Antibody Fv design against an S1 motif domain-containing protein

The target is an S1 motif domain-containing protein from Thermosediminibacteraceae: MDELYSGLNRIRGRIIEVTERDVKIEFKGRMGMLRVPLRMLISDRHPSEGDEVELMMSYVTLINDGRS

The starting Fv, with each chain numbered sequentially and prefixed H: or L: (target residues have no prefix), is: VH: QVQLQQPGADLVRPGVSVKLSCKASGYNFEIYLMNWVKQRPGQGLEWIGMILPVLDATRLSQKFKDKATLTVDKSSSTAYMQLSSPTSEDSAVYYCARLEIRTFALDYWGQGTLVTVSA VL: DIVLTQSPASLTVSLGQRATISCRASKSVYDTGYNFLEWYQQKPGQPPKLLIYRGSSLQSGIPARFSGSGSRTDFTLTINPVEADDVATYYCQQSDWMPMTFGGGTKLEIK

Here is the predicted structure of the unmutated complex.
Amino acid sequence: MDELYSGLNRIRGRIIEVTERDVKIEFKGRMGMLRVPLRMLISDRHPSEGDEVELMMSYVTLINDGRS
Amino acid sequence: QVQLQQPGADLVRPGVSVKLSCKASGYNFEIYLMNWVKQRPGQGLEWIGMILPVLDATRLSQKFKDKATLTVDKSSSTAYMQLSSPTSEDSAVYYCARLEIRTFALDYWGQGTLVTVSA
Amino acid sequence: DIVLTQSPASLTVSLGQRATISCRASKSVYDTGYNFLEWYQQKPGQPPKLLIYRGSSLQSGIPARFSGSGSRTDFTLTINPVEADDVATYYCQQSDWMPMTFGGGTKLEIK
């Protein structure tokens, strides 16, 4: 739906490591790093260090179980 | 109430490209990977590839990289797969299927389109 | 590419009995804390229907007589008790390694 889609932002990162199973992506500022499995990388070519990538991200929330 | 609608059949002459459609409803089309799967008569299932509509990003099985082209029309929530230069080897049922983001499972499937490539 | 070997290729059981179908992967499909192994049911003229995801989790709307077990390379689908509606071909599928691949299928029949 449009409301959920409007809350998603494109965030650019750079691949800094490629392994047999995953890639490590570095983002600017306090966004940090993310290691994701290769199955989540949507590309017809094999990733290399230095490749630019993007992902869609929204808000981060705590899961409420009585402890935050 | 997720639905993936595909035409039931398509008769195709050899060498004449065909474009198969998959119309999605009941969910946010743009943020789920749409997959395509081939099933020849008497054979199992083969994954062709997938497309993420919001980023227009695709991934194809190496076997199909020169055979299939995946596209979407976001305004109509429709995914397409074009088969180039069809031969009798391409005669099969072609399914579209949604990848559930949280589980990485194909949770909803279209009814399939039977493609018959005439000899 | 990951090869999924299903056994047996066909299986005949009596109504009310237990059916057991095996899927063996040529490489572990365990990653990020989950087994990425799915089971589907396909009846003639119909698309596959998801039964089990992540090796052992039951899909919403699927009867509890279907269960999945196993880990990494060895997986089992169990149907207990088998009902007449279960006559179908069953496929395993892995979603860990790209390209995603399917097993060869197991036909279940009732005698």

All structures and binding effects here come from computation, not measurement.

What does arginine in place of L:Ser95, which grazes the target's Arg39, do to binding? It weakens predicted binding, so the starting Fv remains the parent sequence. No reliable pose emerges, but a long, positive side chain may crowd or repel Arg39.

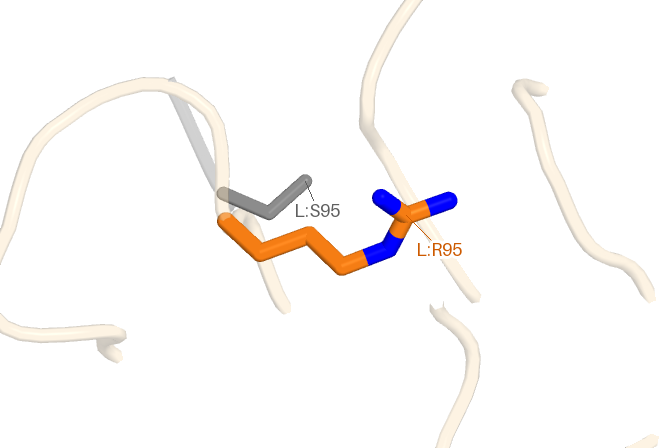
Arginine (orange) in place of L:Ser95 (gray), with no target residue (otherwise blue) near enough to draw. In every panel, a dashed line is a polar contact in that particular model; a bond that most other predictions lack is treated as absent in the text.

How would tyrosine in place of H:Ile31, which brushes Leu4, Tyr5 and Leu8, change engagement with the target? Predicted engagement is about the same, and the parent sequence stays. The ring rests against Tyr5 and Leu8, and packing grows at Arg39 and Met40, but L:Thr32 loses its hydrogen bond to Arg39. These effects may cancel.

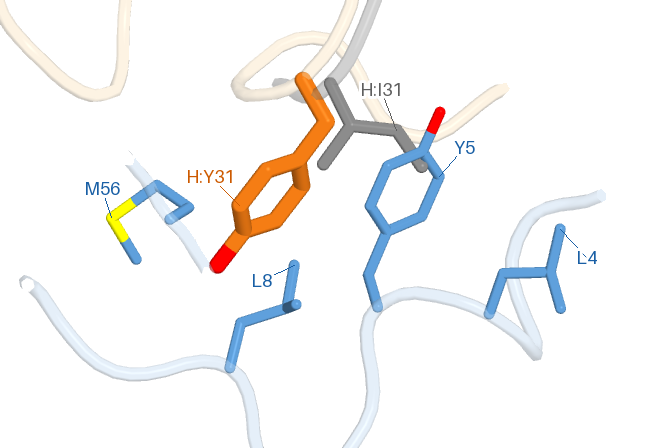
Tyrosine in place of H:Ile31, with Leu4, Tyr5, Leu8 and Met56.

With glutamate in place of L:Lys27, which forms a salt bridge with Glu20, would the binder hold on more firmly? No, the modelled hold is looser. The glutamate finds no lasting partner, and contacts with Arg21, Arg39 and Met56 lapse elsewhere. Like charges probably repel where opposite ones paired.

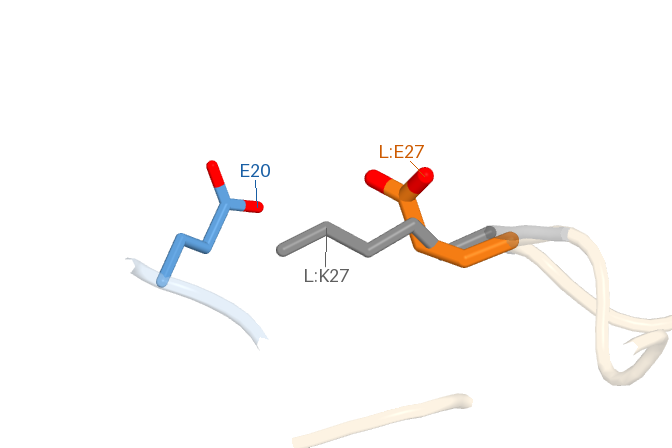
Glutamate in place of L:Lys27, with Glu20.

Imagine alanine in place of H:Asn28, tyrosine in place of H:Ala57, isoleucine in place of L:Ser28 and phenylalanine in place of L:Asp96. H:Ala57 lies against Ile42, L:Asp96 pairs with Arg21 and Arg39, and the others make only glancing contact. How would affinity compare? Predicted affinity is far lower, with no dependable pose. Lost salt bridges or crowding at Ile42 could contribute.

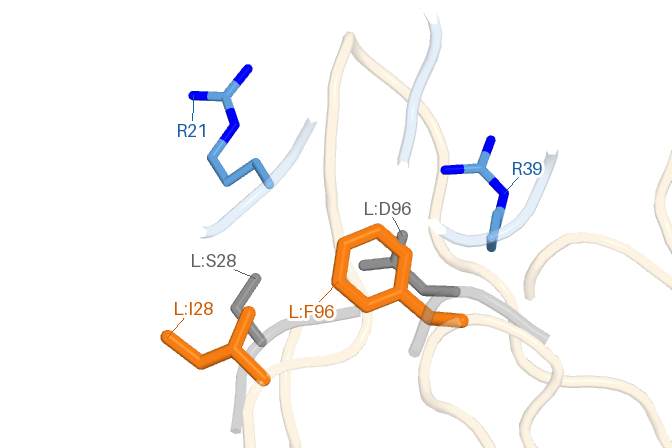
Phenylalanine in place of L:Asp96 and isoleucine in place of L:Ser28, with Arg21 and Arg39.

What happens to binding with phenylalanine in place of H:Leu33, isoleucine in place of H:Leu55, arginine in place of L:Lys27 and asparagine in place of L:Trp97? The leucines cover Ile42, Arg10, Glu54 and Met56, and the light-chain pair meets Glu20 and Arg21. Computed binding weakens sharply. The pose is uncertain, though losing the tryptophan's broad surface may matter.

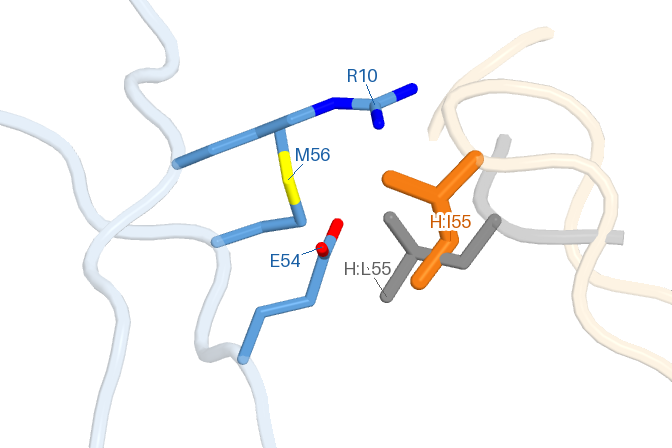
Isoleucine in place of H:Leu55, with Arg10, Glu54 and Met56.

How would engagement change with tryptophan in place of both H:Leu33 and H:Phe104, asparagine in place of H:Thr58 and isoleucine in place of L:Ser28? The heavy-chain residues contact Arg39, Met40, Ile42 and Asp44, while the serine skims Arg21. Predicted engagement is much weaker, and no clear pose forms. The tryptophans may be too bulky for these sites.

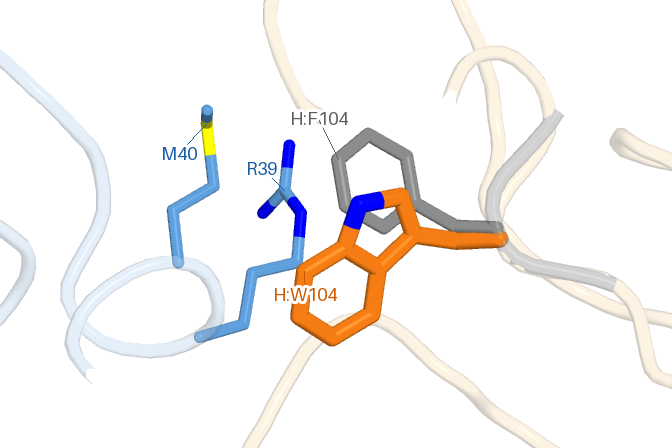
Tryptophan in place of H:Phe104, overlaid on the parent's pose, with Arg39 and Met40.

Take asparagine in place of H:Thr58, alanine in place of H:Arg59, glutamate in place of L:Asp31 and threonine in place of L:Asp96. H:Thr58 hydrogen-bonds to Asp44, H:Arg59 to the Leu38 and Leu41 backbone, and both aspartates pair with Arg39. Would the hold be firmer? No, it is predicted to slacken. H:Asn58 still bonds to Asp44 and L:Glu31 to Arg39, but H:Ala59 loses the backbone bonds and L:Thr96 the salt bridges, plausibly explaining the decline.

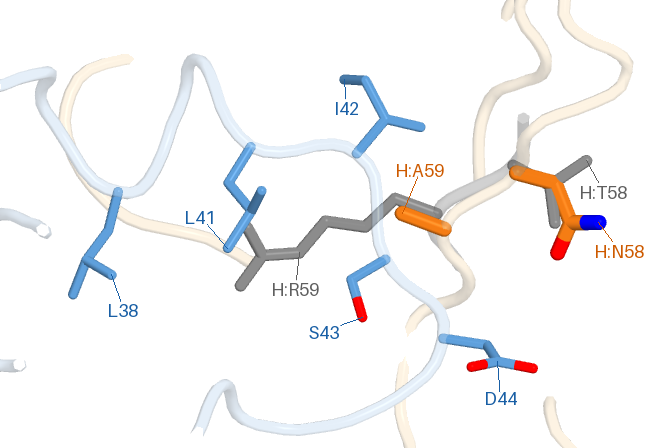
Alanine in place of H:Arg59 and asparagine in place of H:Thr58, with Leu38, Leu41, Ser43 and Asp44.

Imagine only phenylalanine in place of H:Leu55, which sits against Arg10, Glu54 and Met56. How would affinity compare? Predicted affinity is higher, and this design becomes the parent sequence. The ring keeps those contacts and reaches the target's Leu55, probably filling the patch better. Elsewhere H:Glu30 gains a hydrogen bond to Tyr5, while H:Arg59 loses one to Leu38.

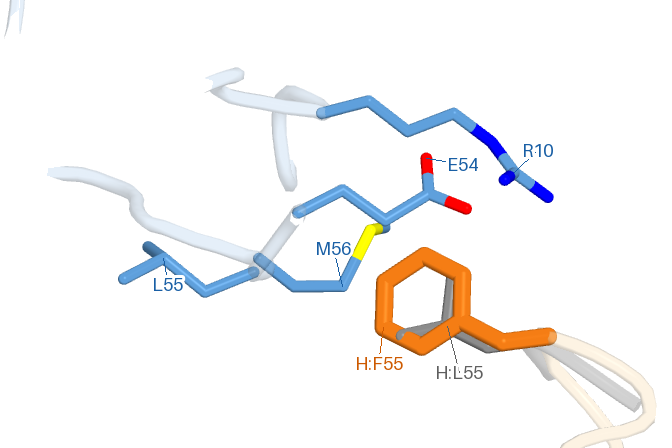
Phenylalanine in place of H:Leu55, with the target's Arg10, Glu54, Leu55 and Met56.

What happens to binding with leucine in place of both H:Ile31 and L:Asp31, isoleucine in place of H:Ala57 and phenylalanine in place of L:Tyr30? L:Asp31 now pairs with Arg21 and Arg39, H:Ala57 meets Ile42, and the others touch little. Modelled binding weakens greatly. H:Leu31 reaches Leu8 and L:Leu31 lies against Arg21 and Pro37, but this packing seemingly cannot repay the lost salt bridges and hydrogen bonds to Asp44 and Arg39.

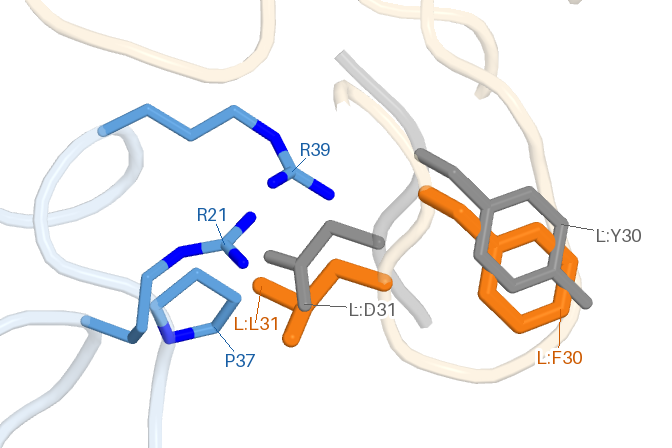
Leucine in place of L:Asp31 and phenylalanine in place of L:Tyr30, with Arg21, Pro37 and Arg39.

How would engagement respond to valine in place of H:Ile31, leucine in place of H:Phe104, arginine in place of L:Lys27 and phenylalanine in place of L:Tyr30? Of these, only H:Phe104 now makes close contact, with Arg39. Predicted engagement weakens. Yet H:Leu104 still meets Arg39 and L:Arg27 pairs with Glu20, so the contacts leave the decline unexplained.

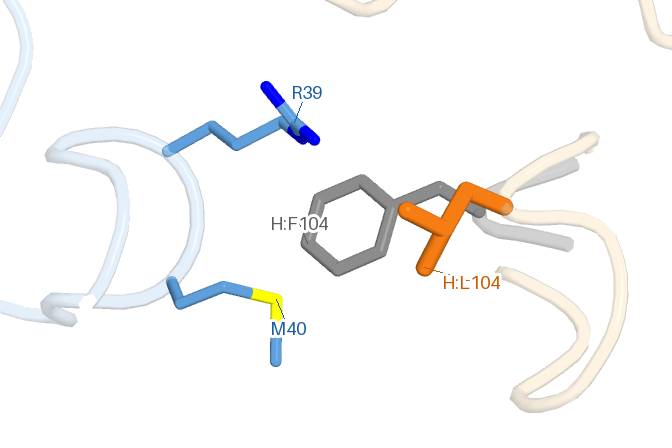
Leucine in place of H:Phe104, with Arg39 and Met40.

Consider tryptophan in place of H:Met50, valine in place of H:Ala57, glutamate in place of L:Lys27 and methionine in place of L:Asp31. The heavy-chain pair borders Ile42, L:Lys27 brushes Glu20, and L:Asp31 bridges Arg21 and Arg39. Would the grip tighten? No, the computed grip is far weaker, with no trustworthy pose. Poorer charge matching and crowding near Ile42 are both possible causes.

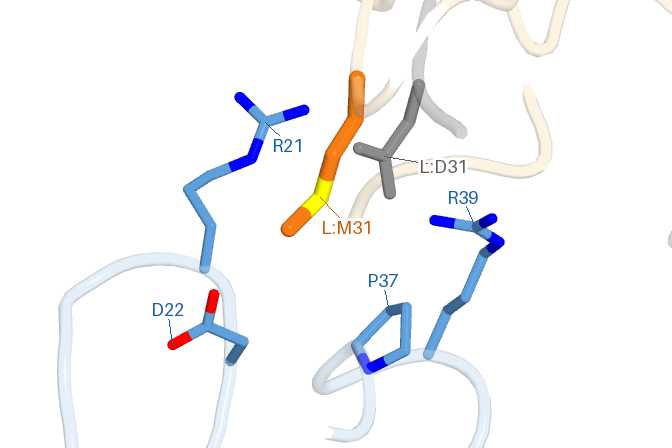
Methionine in place of L:Asp31, with Arg21, Asp22, Pro37 and Arg39.

Picture serine in place of both H:Phe29 and L:Asp96, valine in place of H:Leu33 and tyrosine in place of L:Phe36. H:Phe29 has no stable target contact, L:Asp96 bridges Arg21 and Arg39, H:Leu33 meets Ile42, and L:Phe36 rests on Arg39. How would affinity compare? Predicted affinity rises, and all four changes enter the parent sequence. L:Tyr36 adds a hydrogen bond to Arg39, L:Ser96 hydrogen-bonds to Arg21, and H:Met50 closes on Ile42 as H:Val33 recedes. Together these may outweigh the lost salt bridges.

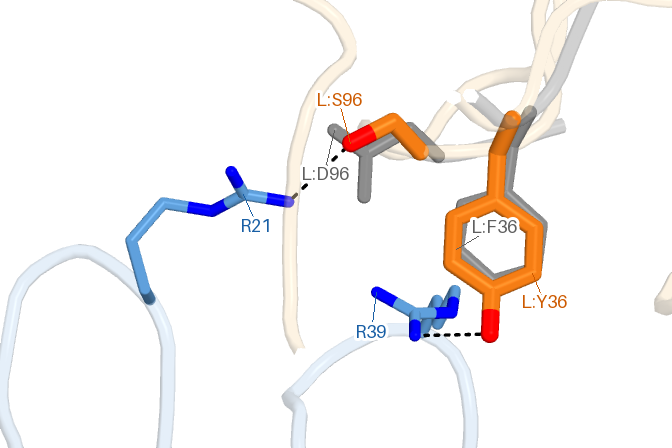
Serine in place of L:Asp96 and tyrosine in place of L:Phe36, with Arg21 and Arg39.

What happens to binding with methionine in place of H:Phe104, phenylalanine in place of L:Tyr36, aspartate in place of L:Ser96 and phenylalanine in place of L:Trp97? The first two contact Arg39, the others Arg21, and the tryptophan also Glu20. Predicted binding weakens. L:Asp96 regains its salt bridges, but the recently gained hydrogen bonds vanish and L:Phe97 misses Glu20, apparently a poor trade.

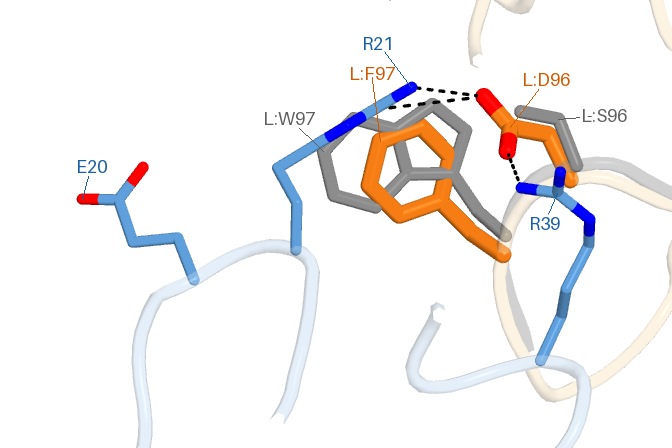
Aspartate in place of L:Ser96 and phenylalanine in place of L:Trp97, with Glu20, Arg21 and Arg39.

How would glycine in place of L:Ser96, which hydrogen-bonds to Arg21 through backbone and side chain, change engagement? Modelled engagement weakens. Glycine loses both bonds and merely grazes Arg39, while H:Val54 slips off Met56. Losing the hydroxyl and loosening the loop probably both count.

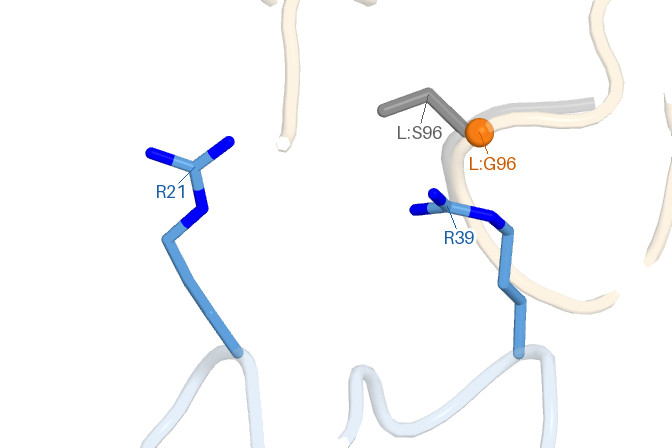
Glycine in place of L:Ser96, with Arg21 and Arg39.

Take tyrosine in place of H:Leu52, glycine in place of L:Asp31, arginine in place of L:Ser95 and alanine in place of L:Ser96. H:Leu52 leans on Ile42, and the others surround Arg21 and Arg39. Would the binder hold more firmly? No, the predicted hold is much weaker, and the pose is unresolved. Removing polar partners while adding positive charge likely suits those arginines badly.

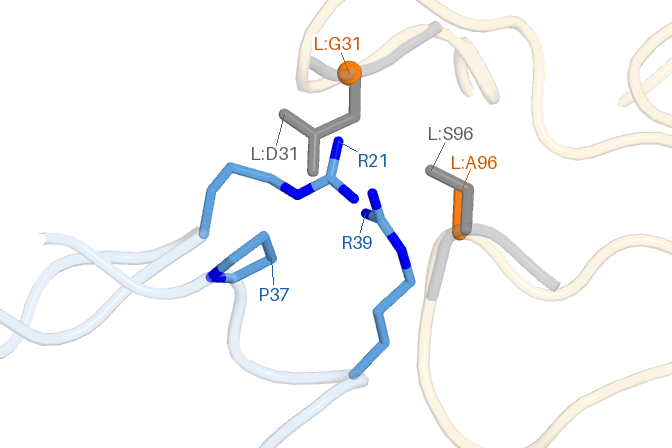
Alanine in place of L:Ser96 and glycine in place of L:Asp31, overlaid on the parent's pose, with Arg21, Pro37 and Arg39.

Imagine glutamine in place of H:Asn28, phenylalanine in place of H:Leu52, lysine in place of H:Arg59 and serine in place of L:Tyr36. These touch Tyr5 (faintly), Ile42, Ser43 and Arg39, respectively. How would affinity compare? Computed affinity is lower. H:Phe52 and H:Lys59 keep their partners, and L:Ser36 still hydrogen-bonds to Arg39, but the missing ring against that arginine may be part of the cost.

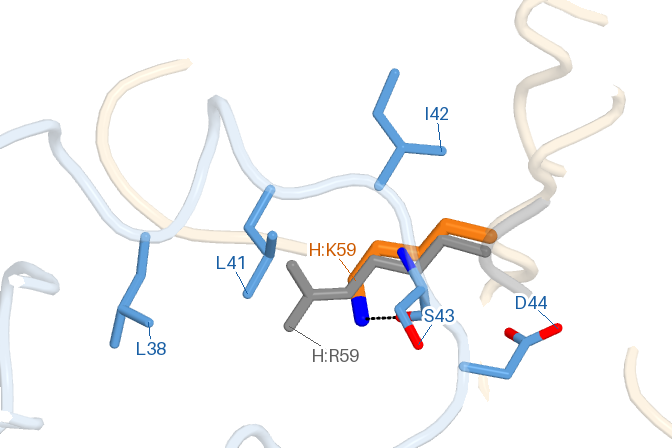
Lysine in place of H:Arg59, with Leu38, Leu41, Ile42, Ser43 and Asp44.

What happens to binding with threonine in place of H:Asn28, valine in place of H:Glu30, histidine in place of L:Pro99 and proline in place of L:Met100? H:Asn28 skims Tyr5, H:Glu30 hydrogen-bonds to it, and the others lack lasting target contacts. Predicted binding strengthens, making this the parent sequence. H:Val30 rests on Tyr5, H:Thr28 brushes Leu4, and the light-chain pair still makes no stable contact. H:Thr58 and H:Arg59 gain bonds to the Ser43 and Arg39 backbone, and L:Thr32 meets Pro37, so the benefit may be indirect, despite some packing lost elsewhere.

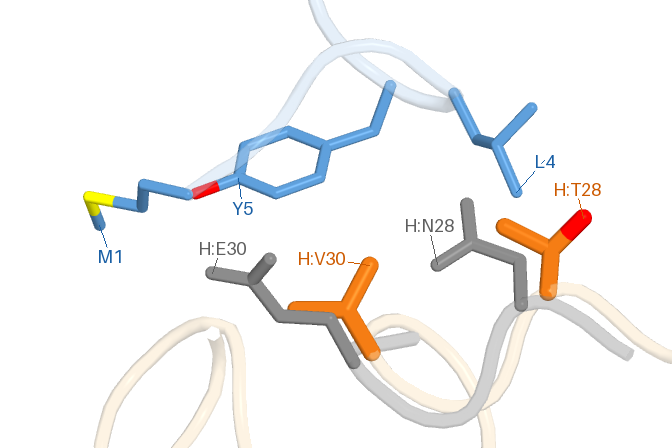
Valine in place of H:Glu30 and threonine in place of H:Asn28, with Met1, Leu4 and Tyr5.

How would engagement change with valine in place of H:Thr28, glycine in place of H:Ala57, glutamate in place of L:Asp31 and histidine in place of L:Tyr36? The heavy-chain pair borders Leu4 and Ile42, and the light-chain pair holds Arg21 and Arg39. Predicted engagement falls steeply. The bonds to both arginines survive, but packing on Ile42 thins and the H:Thr58 bond to Ser43 disappears, which may explain some of the drop.

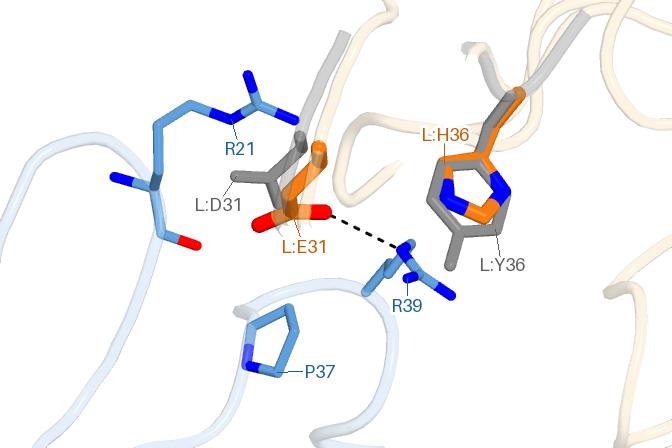
Glutamate in place of L:Asp31 and histidine in place of L:Tyr36, with Arg21, Pro37 and Arg39.

The best design, predicted to bind far better than the start, carries H:Thr28, H:Ser29, H:Val30, H:Val33, H:Phe55, L:Tyr36, L:Ser96, L:His99 and L:Pro100: VH: QVQLQQPGADLVRPGVSVKLSCKASGYTSVIYVMNWVKQRPGQGLEWIGMILPVFDATRLSQKFKDKATLTVDKSSSTAYMQLSSPTSEDSAVYYCARLEIRTFALDYWGQGTLVTVSA VL: DIVLTQSPASLTVSLGQRATISCRASKSVYDTGYNYLEWYQQKPGQPPKLLIYRGSSLQSGIPARFSGSGSRTDFTLTINPVEADDVATYYCQQSSWMHPTFGGGTKLEIK

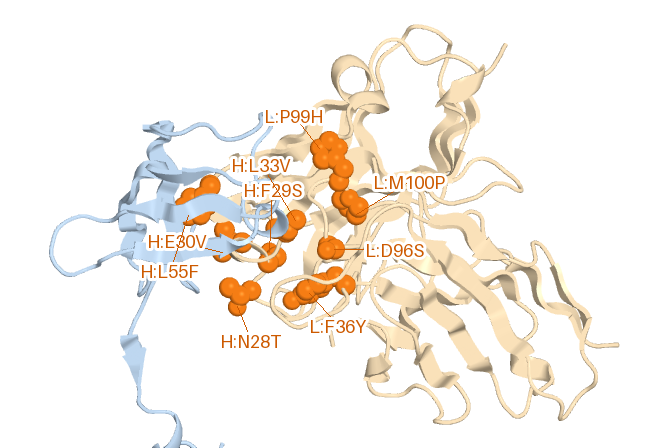
The final complex, with the target pale blue, the binder pale orange and changed side chains as orange spheres.

The predictions favor mixed chemistry around the target's Arg21 and Arg39: a short acid at L:Asp31, a small hydroxyl at L:Ser96, a hydrogen-bonding ring at L:Tyr36, and aromatic packing from L:Trp97 and H:Phe104. Nearby, Glu20 suits the positive L:Lys27. They also favor the aromatic H:Phe55 on the patch around Arg10 and Met56, modest nonpolar side chains (H:Val33, H:Leu52, H:Ala57) around Ile42, and hydrogen bonds from H:Thr58 and H:Arg59 along Leu38 to Asp44.

Single changes support H:Phe55 and argue against L:Glu27, L:Arg95 and L:Gly96. The rest is less certain because it comes from combined changes, but every design replacing L:Asp31, L:Trp97, H:Ala57, H:Arg59 or H:Phe104 is predicted to bind more weakly.